A site that mixes exposed hydrophobic side chains with charges and backbone polar groups poses a double problem: a binder must cover the greasy surfaces while finding partners for the polar atoms it shields from water. The PemK-like protein offered such a site, and an 89-residue helical minibinder met it mainly through its first two helices.

Target sequence: MIKGKVVLLPFPFDDLSVAKVRPAVCLTEPIGSYNHVVLAFITSQIPPDILETDFVLDARRADFTLTGLKVSSALRLHRLMTVTTSLIRCELGELSSSMKEEVDKRLRNLFEL

Starting binder sequence: DRERLRRLFRLQDALSDYFLEMRRTFRGDKRELVRAYLSLQLAFARDPENRAAIAAALRRFLELAEERSPNGGSAEYFADIIREFEELQ

Folding the sequences together gives this model.
Amino acid sequence: MIKGKVVLLPFPFDDLSVAKVRPAVCLTEPIGSYNHVVLAFITSQIPPDILETDFVLDARRADFTLTGLKVSSALRLHRLMTVTTSLIRCELGELSSSMKEEVDKRLRNLFEL
Amino acid sequence: DRERLRRLFRLQDALSDYFLEMRRTFRGDKRELVRAYLSLQLAFARDPENRAAIAAALRRFLELAEERSPNGGSAEYFADIIREFEELQ
């Protein structure tokens, strides 16, 4: 089961150095014959314009260490990417049940459910 | 191929920005826009090589946004990105 895992994958945009990877949360299990997963990116540079659909992963949370992240970060749920699972380099950790509930609430908001 | 993947990620990123903006200003039942957007994402996830299915889903999403959102005119911007992606294949 990959849904809810915190993973690292290469950053695919023009200025990508080979040393750069980005954390993301897998929002689905693999889909289709090509094993694609929908994920949302995490940034340690928390933006000043936090959106209602952003989820801040605060390092002071009791469940923070489950994520494998090192510093407080923002999960930007509107930044959805559909990628093949072969792009995932490693698994850092996972969201807690409480974090999964917060993500689900924000996804329902994003999708008007 | 790294170049193909980079162009796909740019497309996905642009579509996510467009979806969020069009959702904010959409006139009518926003769930119609959400269904069109998610159908596009599912078409890609099921078979990224099925250009016809992806193009049809993309056209439906863009047409709906153009009809119902004040800023829908920016859909032509995404058509250029889609064309670039198709030329890469």

All structures and outcomes here were computed, with a prediction rather than an assay deciding each verdict. Each trial made substitutions in the running best, initially the starting binder, and was judged against it.

## Trial 1: position 5

Following substitution of leucine 5 to isoleucine, the target was predicted to be bound about as well as by the running best. In the binder's first helix, Leu5 had rested against target Leu87, whereas Ile5 only grazed target Pro12. The leucine contact apparently contributed little, and the substitution was not kept.

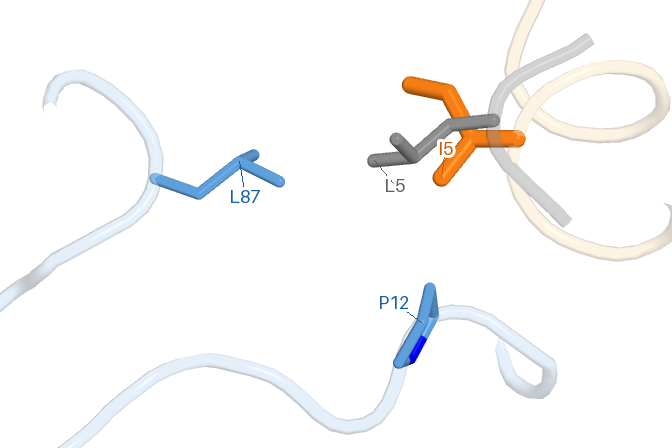
Leucine 5 to isoleucine, with the old side chain in gray, the new one in orange and target Pro12 and Leu87 in blue. Only one of the repeated predictions is pictured each time, with dashes for its possible hydrogen bonds; the text counts only contacts that most of the models share.

## Trial 2: position 6

For the arginine 6 to threonine variant, expected binding was on par with the running best's. The long arginine in the first helix had lain across target Pro12, Phe13 and Asp14, while threonine reached only Pro12. That extra coverage seemed dispensable, but with nothing gained, Arg6 stayed.

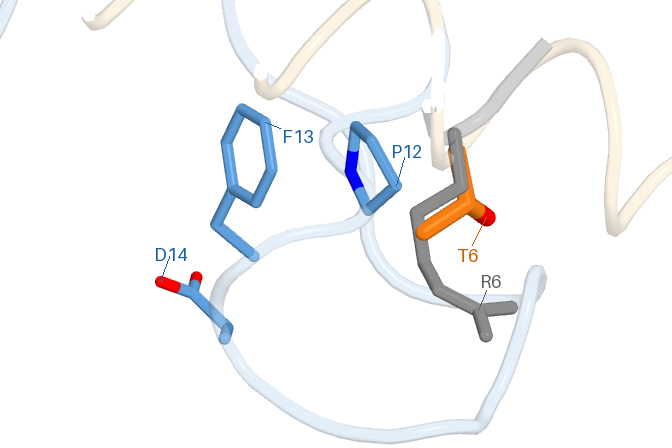
Arginine 6 to threonine, beside target Pro12, Phe13 and Asp14.

## Trial 3: position 10

Arginine 10 to leucine probably made a worse binder, by prediction, and was dropped. Arg10, in the first helix, had no stable contact with the target, and the variant could not be placed reliably, so the contacts left this loss unexplained.

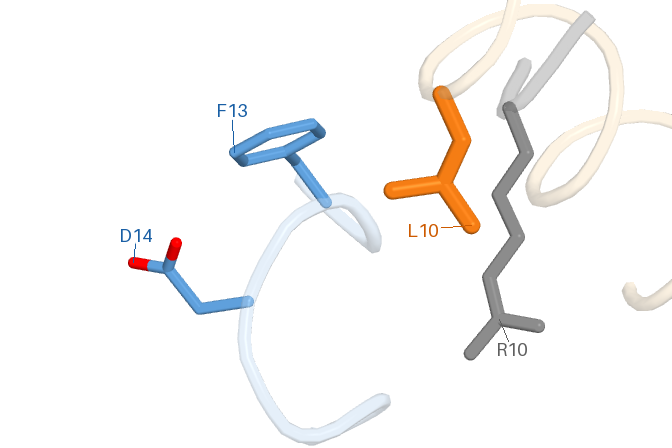
Arginine 10 to leucine, near target Phe13 and Asp14.

## Trial 4: positions 10 and 13

After arginine 10 to tyrosine and aspartate 13 to isoleucine, modelled binding was about as good as the running best's. Binder Tyr10 gained contact with target Phe13. One helical turn along, Ile13 gave up the aspartate's salt bridge to target Arg79 but lay against target Phe11, Arg79 and Met81. Added nonpolar contact may have offset the lost charge pair. Neither substitution was retained.

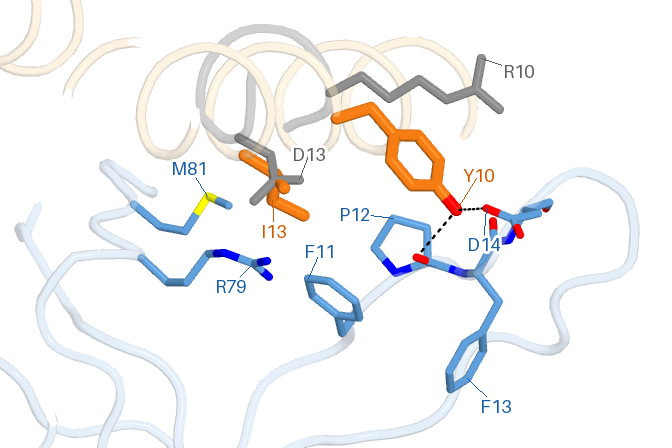
Aspartate 13 to isoleucine and arginine 10 to tyrosine, with target Phe11, Phe13, Arg79 and Met81.

## Trial 5: positions 20 and 23

For the variant with leucine 20 to tyrosine and arginine 23 to lysine, binding was expected to be stronger than the running best's. Late in the first helix, Tyr20 kept the leucine's contact with target His78 and extended to target Leu51. Lys23 lost the arginine's hydrogen bonds to target Asn109, but preserved one to the backbone of Leu110 and the salt bridge to Glu112.

The broader aromatic surface was a plausible source of the gain, although neither substitution was tested alone. Both were carried forward.

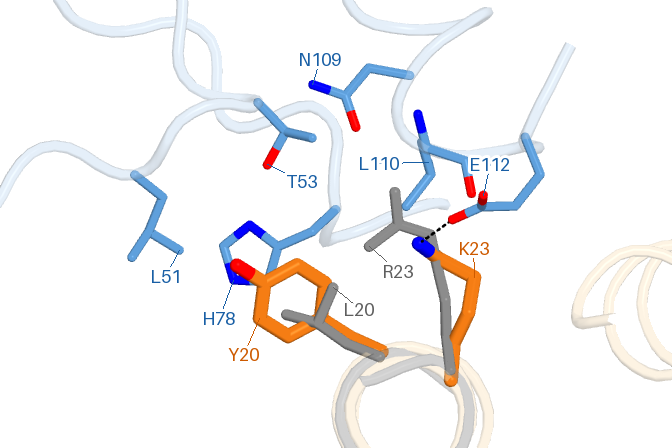
Arginine 23 to lysine and leucine 20 to tyrosine, with target Leu51, His78, Asn109, Leu110 and Glu112.

## Trial 6: position 9

Phenylalanine 9 to tyrosine gave what was predicted to be a far better binder. Phe9, in the first helix, had sat against target Pro12, Val83 and Leu87. Tyr9 kept the latter two and also met target Phe13, His36, Thr82 and Thr84, forming hydrogen bonds to His36 and the Thr84 backbone. Elsewhere, binder Leu5 moved from target Leu87 to Tyr34, and binder Gln12 lost hold of target Thr82.

Burying a hydroxyl costs hydration energy unless partners await it. Here it found them, which likely fixed the ring in a favorable position. Tyr9 joined the running best.

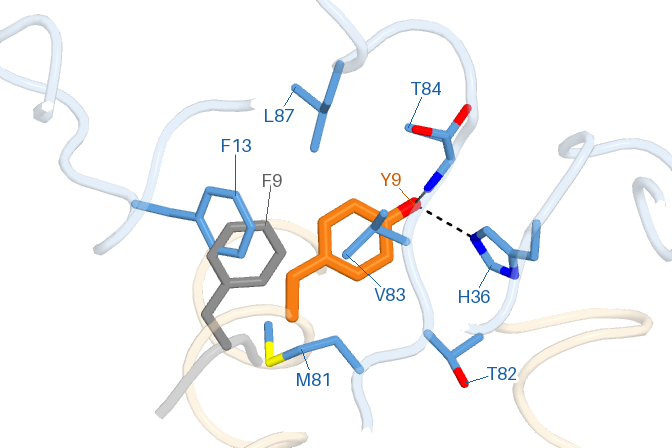
Phenylalanine 9 to tyrosine, among target Phe13, His36, Val83, Thr84 and Leu87.

## Trial 7: positions 34 and 44

Following valine 34 to threonine and phenylalanine 44 to lysine, the target was predicted to be bound far worse than by the running best. In the binder's second helix, Val34 had touched target Phe111 and Glu112, and Phe44 had covered target His36 and Thr82. No reliable arrangement emerged for the variant. Greater polarity at one or both positions may have spoiled the packing, and the pair was discarded.

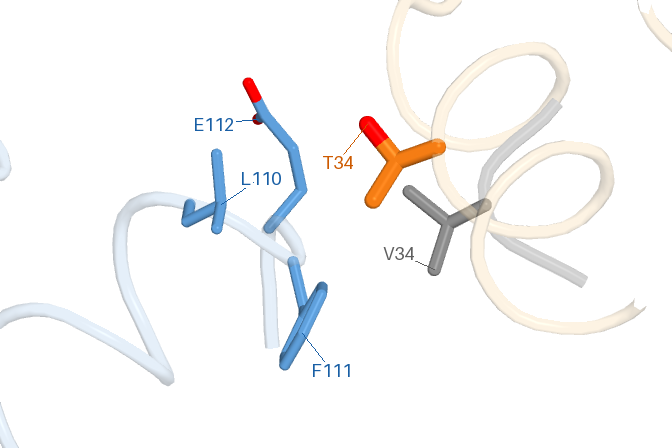
Valine 34 to threonine, beside target Leu110, Phe111 and Glu112.

## Trial 8: positions 13 and 75

With aspartate 13 to serine and alanine 75 to proline, expected binding was far weaker than the running best's. Asp13 had contacted target Phe11 and Met81 and formed a salt bridge with Arg79; serine merely brushed Arg79 and Met81. Binder Tyr9 also lost its hydrogen bond to target His36. Position 75 made no lasting target contact in either form, but proline could have disturbed the fourth helix. Either substitution might have been responsible, and neither was kept.

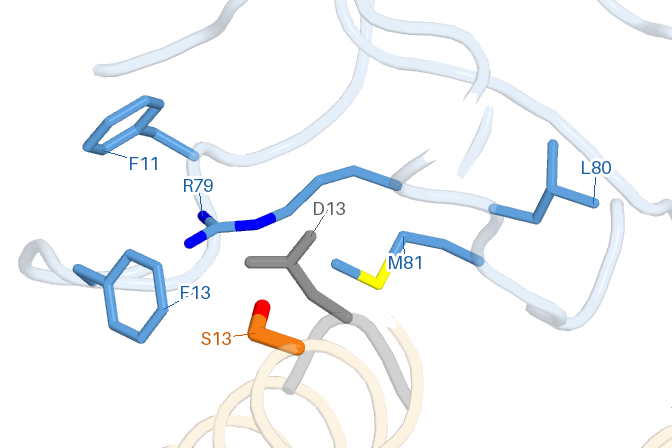
Aspartate 13 to serine, with target Phe11, Arg79 and Met81.

## Trial 9: positions 13 and 48

Aspartate 13 to serine together with proline 48 to valine was computed to give a far worse binder. Ser13 again scarcely reached the target. In a binder loop, Pro48 had nestled against target Tyr34 and His36, while valine only skimmed Tyr34. The bond from binder Tyr9 to target His36 vanished again. The repeated loss cast suspicion on serine without isolating it, and this pair too was dropped.

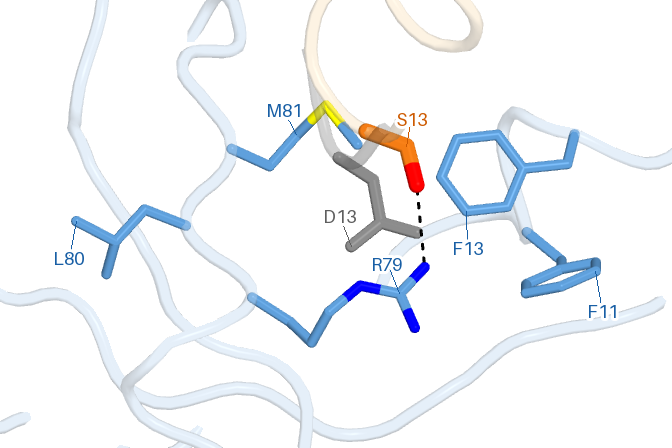
Aspartate 13 to serine, near target Phe11, Arg79, Leu80 and Met81.

## Trial 10: positions 62 and 70

After leucine 62 to tyrosine and proline 70 to serine, the target was predicted to be bound better than by the running best. Neither position, in the third helix and a loop respectively, held a steady target contact before or after. Binder Gln41 gained a hydrogen bond to target Thr82, perhaps through an adjustment of the fold, but direct contacts could not explain the result. Both substitutions were carried forward.

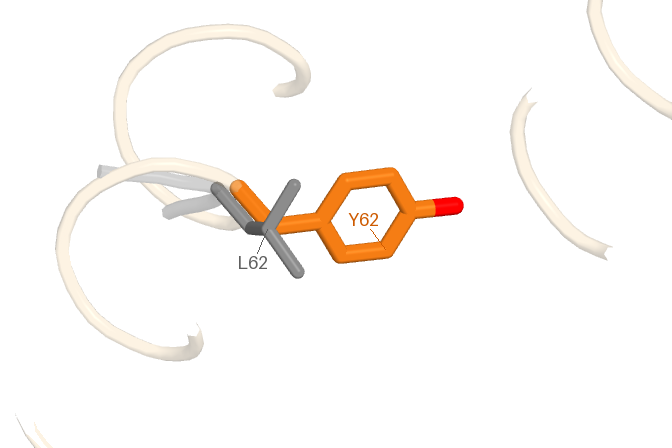
Leucine 62 to tyrosine, with no target residue close enough to be drawn.

## Trial 11: position 12

For the glutamine 12 to asparagine variant, binding was expected to be far weaker than the running best's. The shorter amide still touched target Met81 and even added a hydrogen bond to the backbone of target Leu80. However, binder Tyr9 lost its contact with target Phe13 and its bond to His36. Accommodating the shorter side chain may have shifted the first helix at the tyrosine's expense. Gln12 stayed.

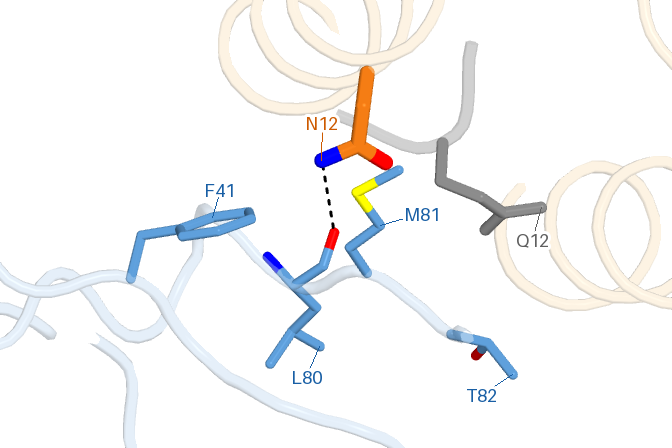
Glutamine 12 to asparagine, with target Phe41, Leu80, Met81 and Thr82.

## Trial 12: positions 9 and 19

Tyrosine 9 to phenylalanine with phenylalanine 19 to tyrosine made a far worse binder by prediction, and was set aside. The variant had no dependable placement. The pair removed a hydrogen-bonded hydroxyl at position 9 and added one farther along the first helix, where Phe19 had faced the nonpolar target residues Leu110 and Phe111. Either could have been costly.

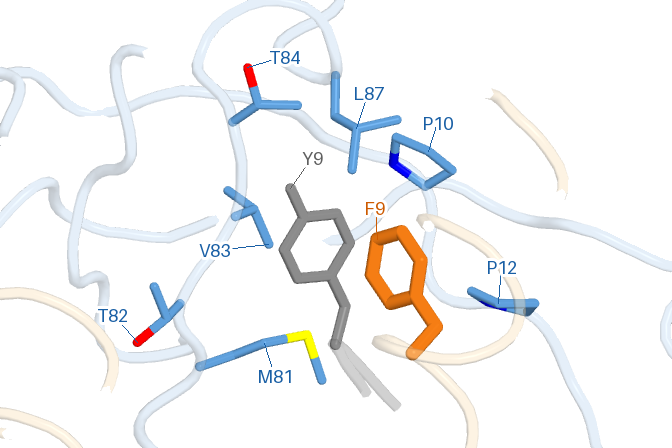
Tyrosine 9 to phenylalanine, near target Pro12, Val83, Thr84 and Leu87.

## Trial 13: position 9

Following tyrosine 9 to phenylalanine alone, modelled binding was far worse than the running best's. The ring lost its hydrogen bonds to target His36 and Thr84 and settled among target Phe11, Pro12, Phe41, Val83 and Leu87. This reversal isolated the hydroxyl and suggested that hydrophobic contact could not replace its directional bonds. Tyr9 was retained.

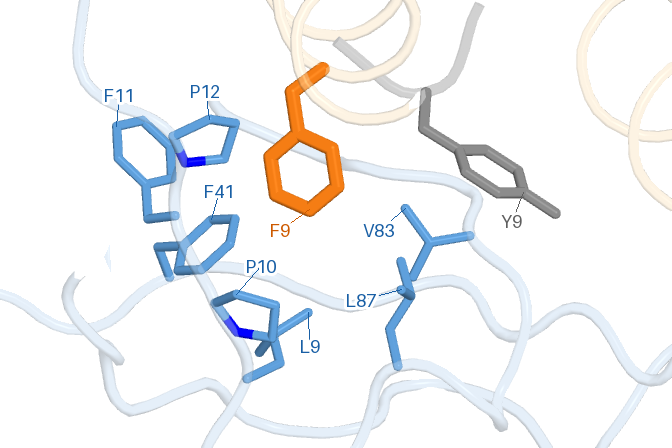
Tyrosine 9 to phenylalanine, among target Phe11, Pro12, Phe41, Val83 and Leu87.

## Trial 14: positions 9 and 10

For tyrosine 9 to phenylalanine combined with arginine 10 to alanine, expected binding was far weaker than the running best's. Phe9 again made no hydrogen bonds. Binder Arg10, by now in a salt bridge with target Asp14, gave way to an alanine that touched target Phe13. Losing the hydroxyl had already sufficed for a large drop, so the alanine's share remained unknown. Neither was kept.

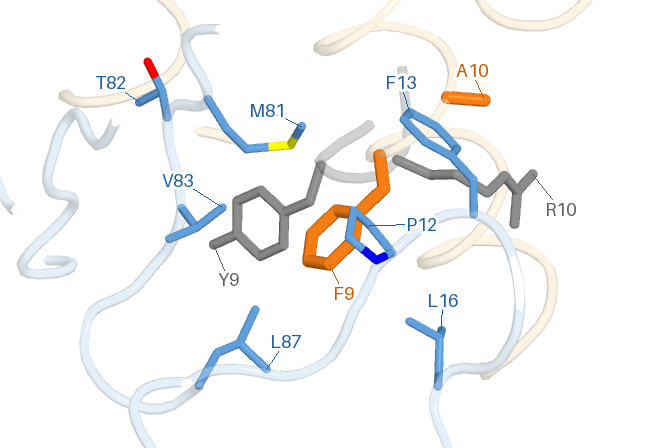
Tyrosine 9 to phenylalanine and arginine 10 to alanine, with target Pro12, Phe13, Met81, Val83 and Leu87.

## Trial 15: positions 30 and 38

Lysine 30 to arginine with leucine 38 to arginine, both in the second helix, was predicted to yield a far worse binder. Arg30 added a salt bridge to the existing contact with target Glu112, and Arg38 lay against target Phe111 as leucine had. Binder Tyr9, however, parted from target His36. Placing a charge in a hydrophobic contact may have outweighed the new salt bridge, and the pair was rejected.

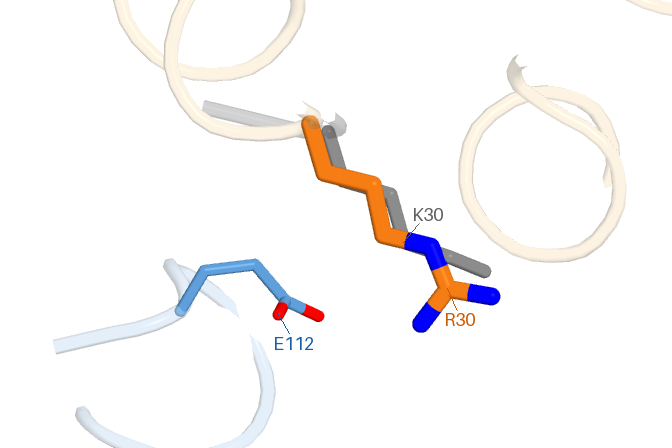
Lysine 30 to arginine, beside target Glu112.

## Trial 16: positions 19 and 30

After phenylalanine 19 to tyrosine and lysine 30 to arginine, the target was predicted to be bound far worse than by the running best, which stood unchanged. Phe19 had rested on target Leu110 and Phe111, and Lys30 on target Glu112; the variant's contacts were too uncertain to read. An unsatisfied hydroxyl at position 19 would fit both trials containing Tyr19, but Arg30 had also appeared only in losing pairs.

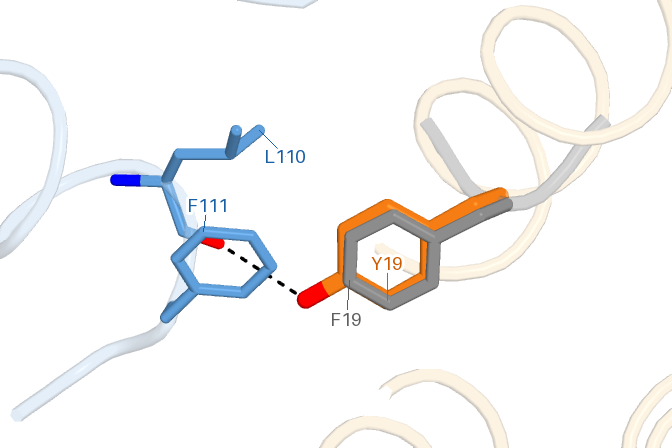
Phenylalanine 19 to tyrosine, beside target Leu110 and Phe111.

## The resulting design

The overall best came from trial 10 and was predicted to bind far better than the start. It carried Tyr9, Tyr20, Lys23, Tyr62 and Ser70.

Final binder sequence: DRERLRRLYRLQDALSDYFYEMKRTFRGDKRELVRAYLSLQLAFARDPENRAAIAAALRRFYELAEERSSNGGSAEYFADIIREFEELQ

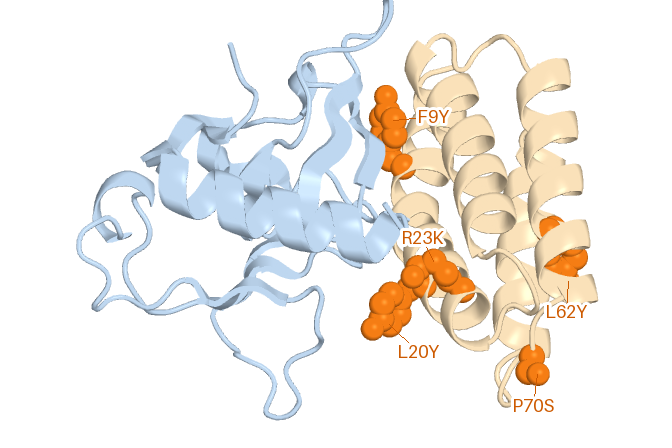
The whole final complex, with the target in pale blue, the binder in pale orange and side chains that differ from the start as orange spheres.

Above all, the predictions favored tyrosine at binder position 9, with its ring against target Val83 and Leu87 and its hydroxyl bonded to target His36 and the Thr84 backbone. Nearby, they preferred glutamine to asparagine at 12. Position 13 appeared to need a side chain able to engage target Arg79 and Met81, through charge or nonpolar bulk. Tyr20 with Lys23 was favored as a pair, as was Tyr62 with Ser70 away from the interface, while positions 5 and 6 tolerated the substitutions tried.

With less certainty, since the evidence came from paired substitutions, the predictions favored keeping the binder's nonpolar contacts: Phe19, Val34 and Leu38 around target Phe111, and Phe44 and Pro48 against target His36. They argued against adding hydroxyls or charges to those patches, against serine at 13 and against leucine at 10. Several large predicted losses coincided with binder Tyr9 losing its bond to target His36 even when Tyr9 itself was unchanged, so a new contact elsewhere appeared a poor trade if it displaced that tyrosine.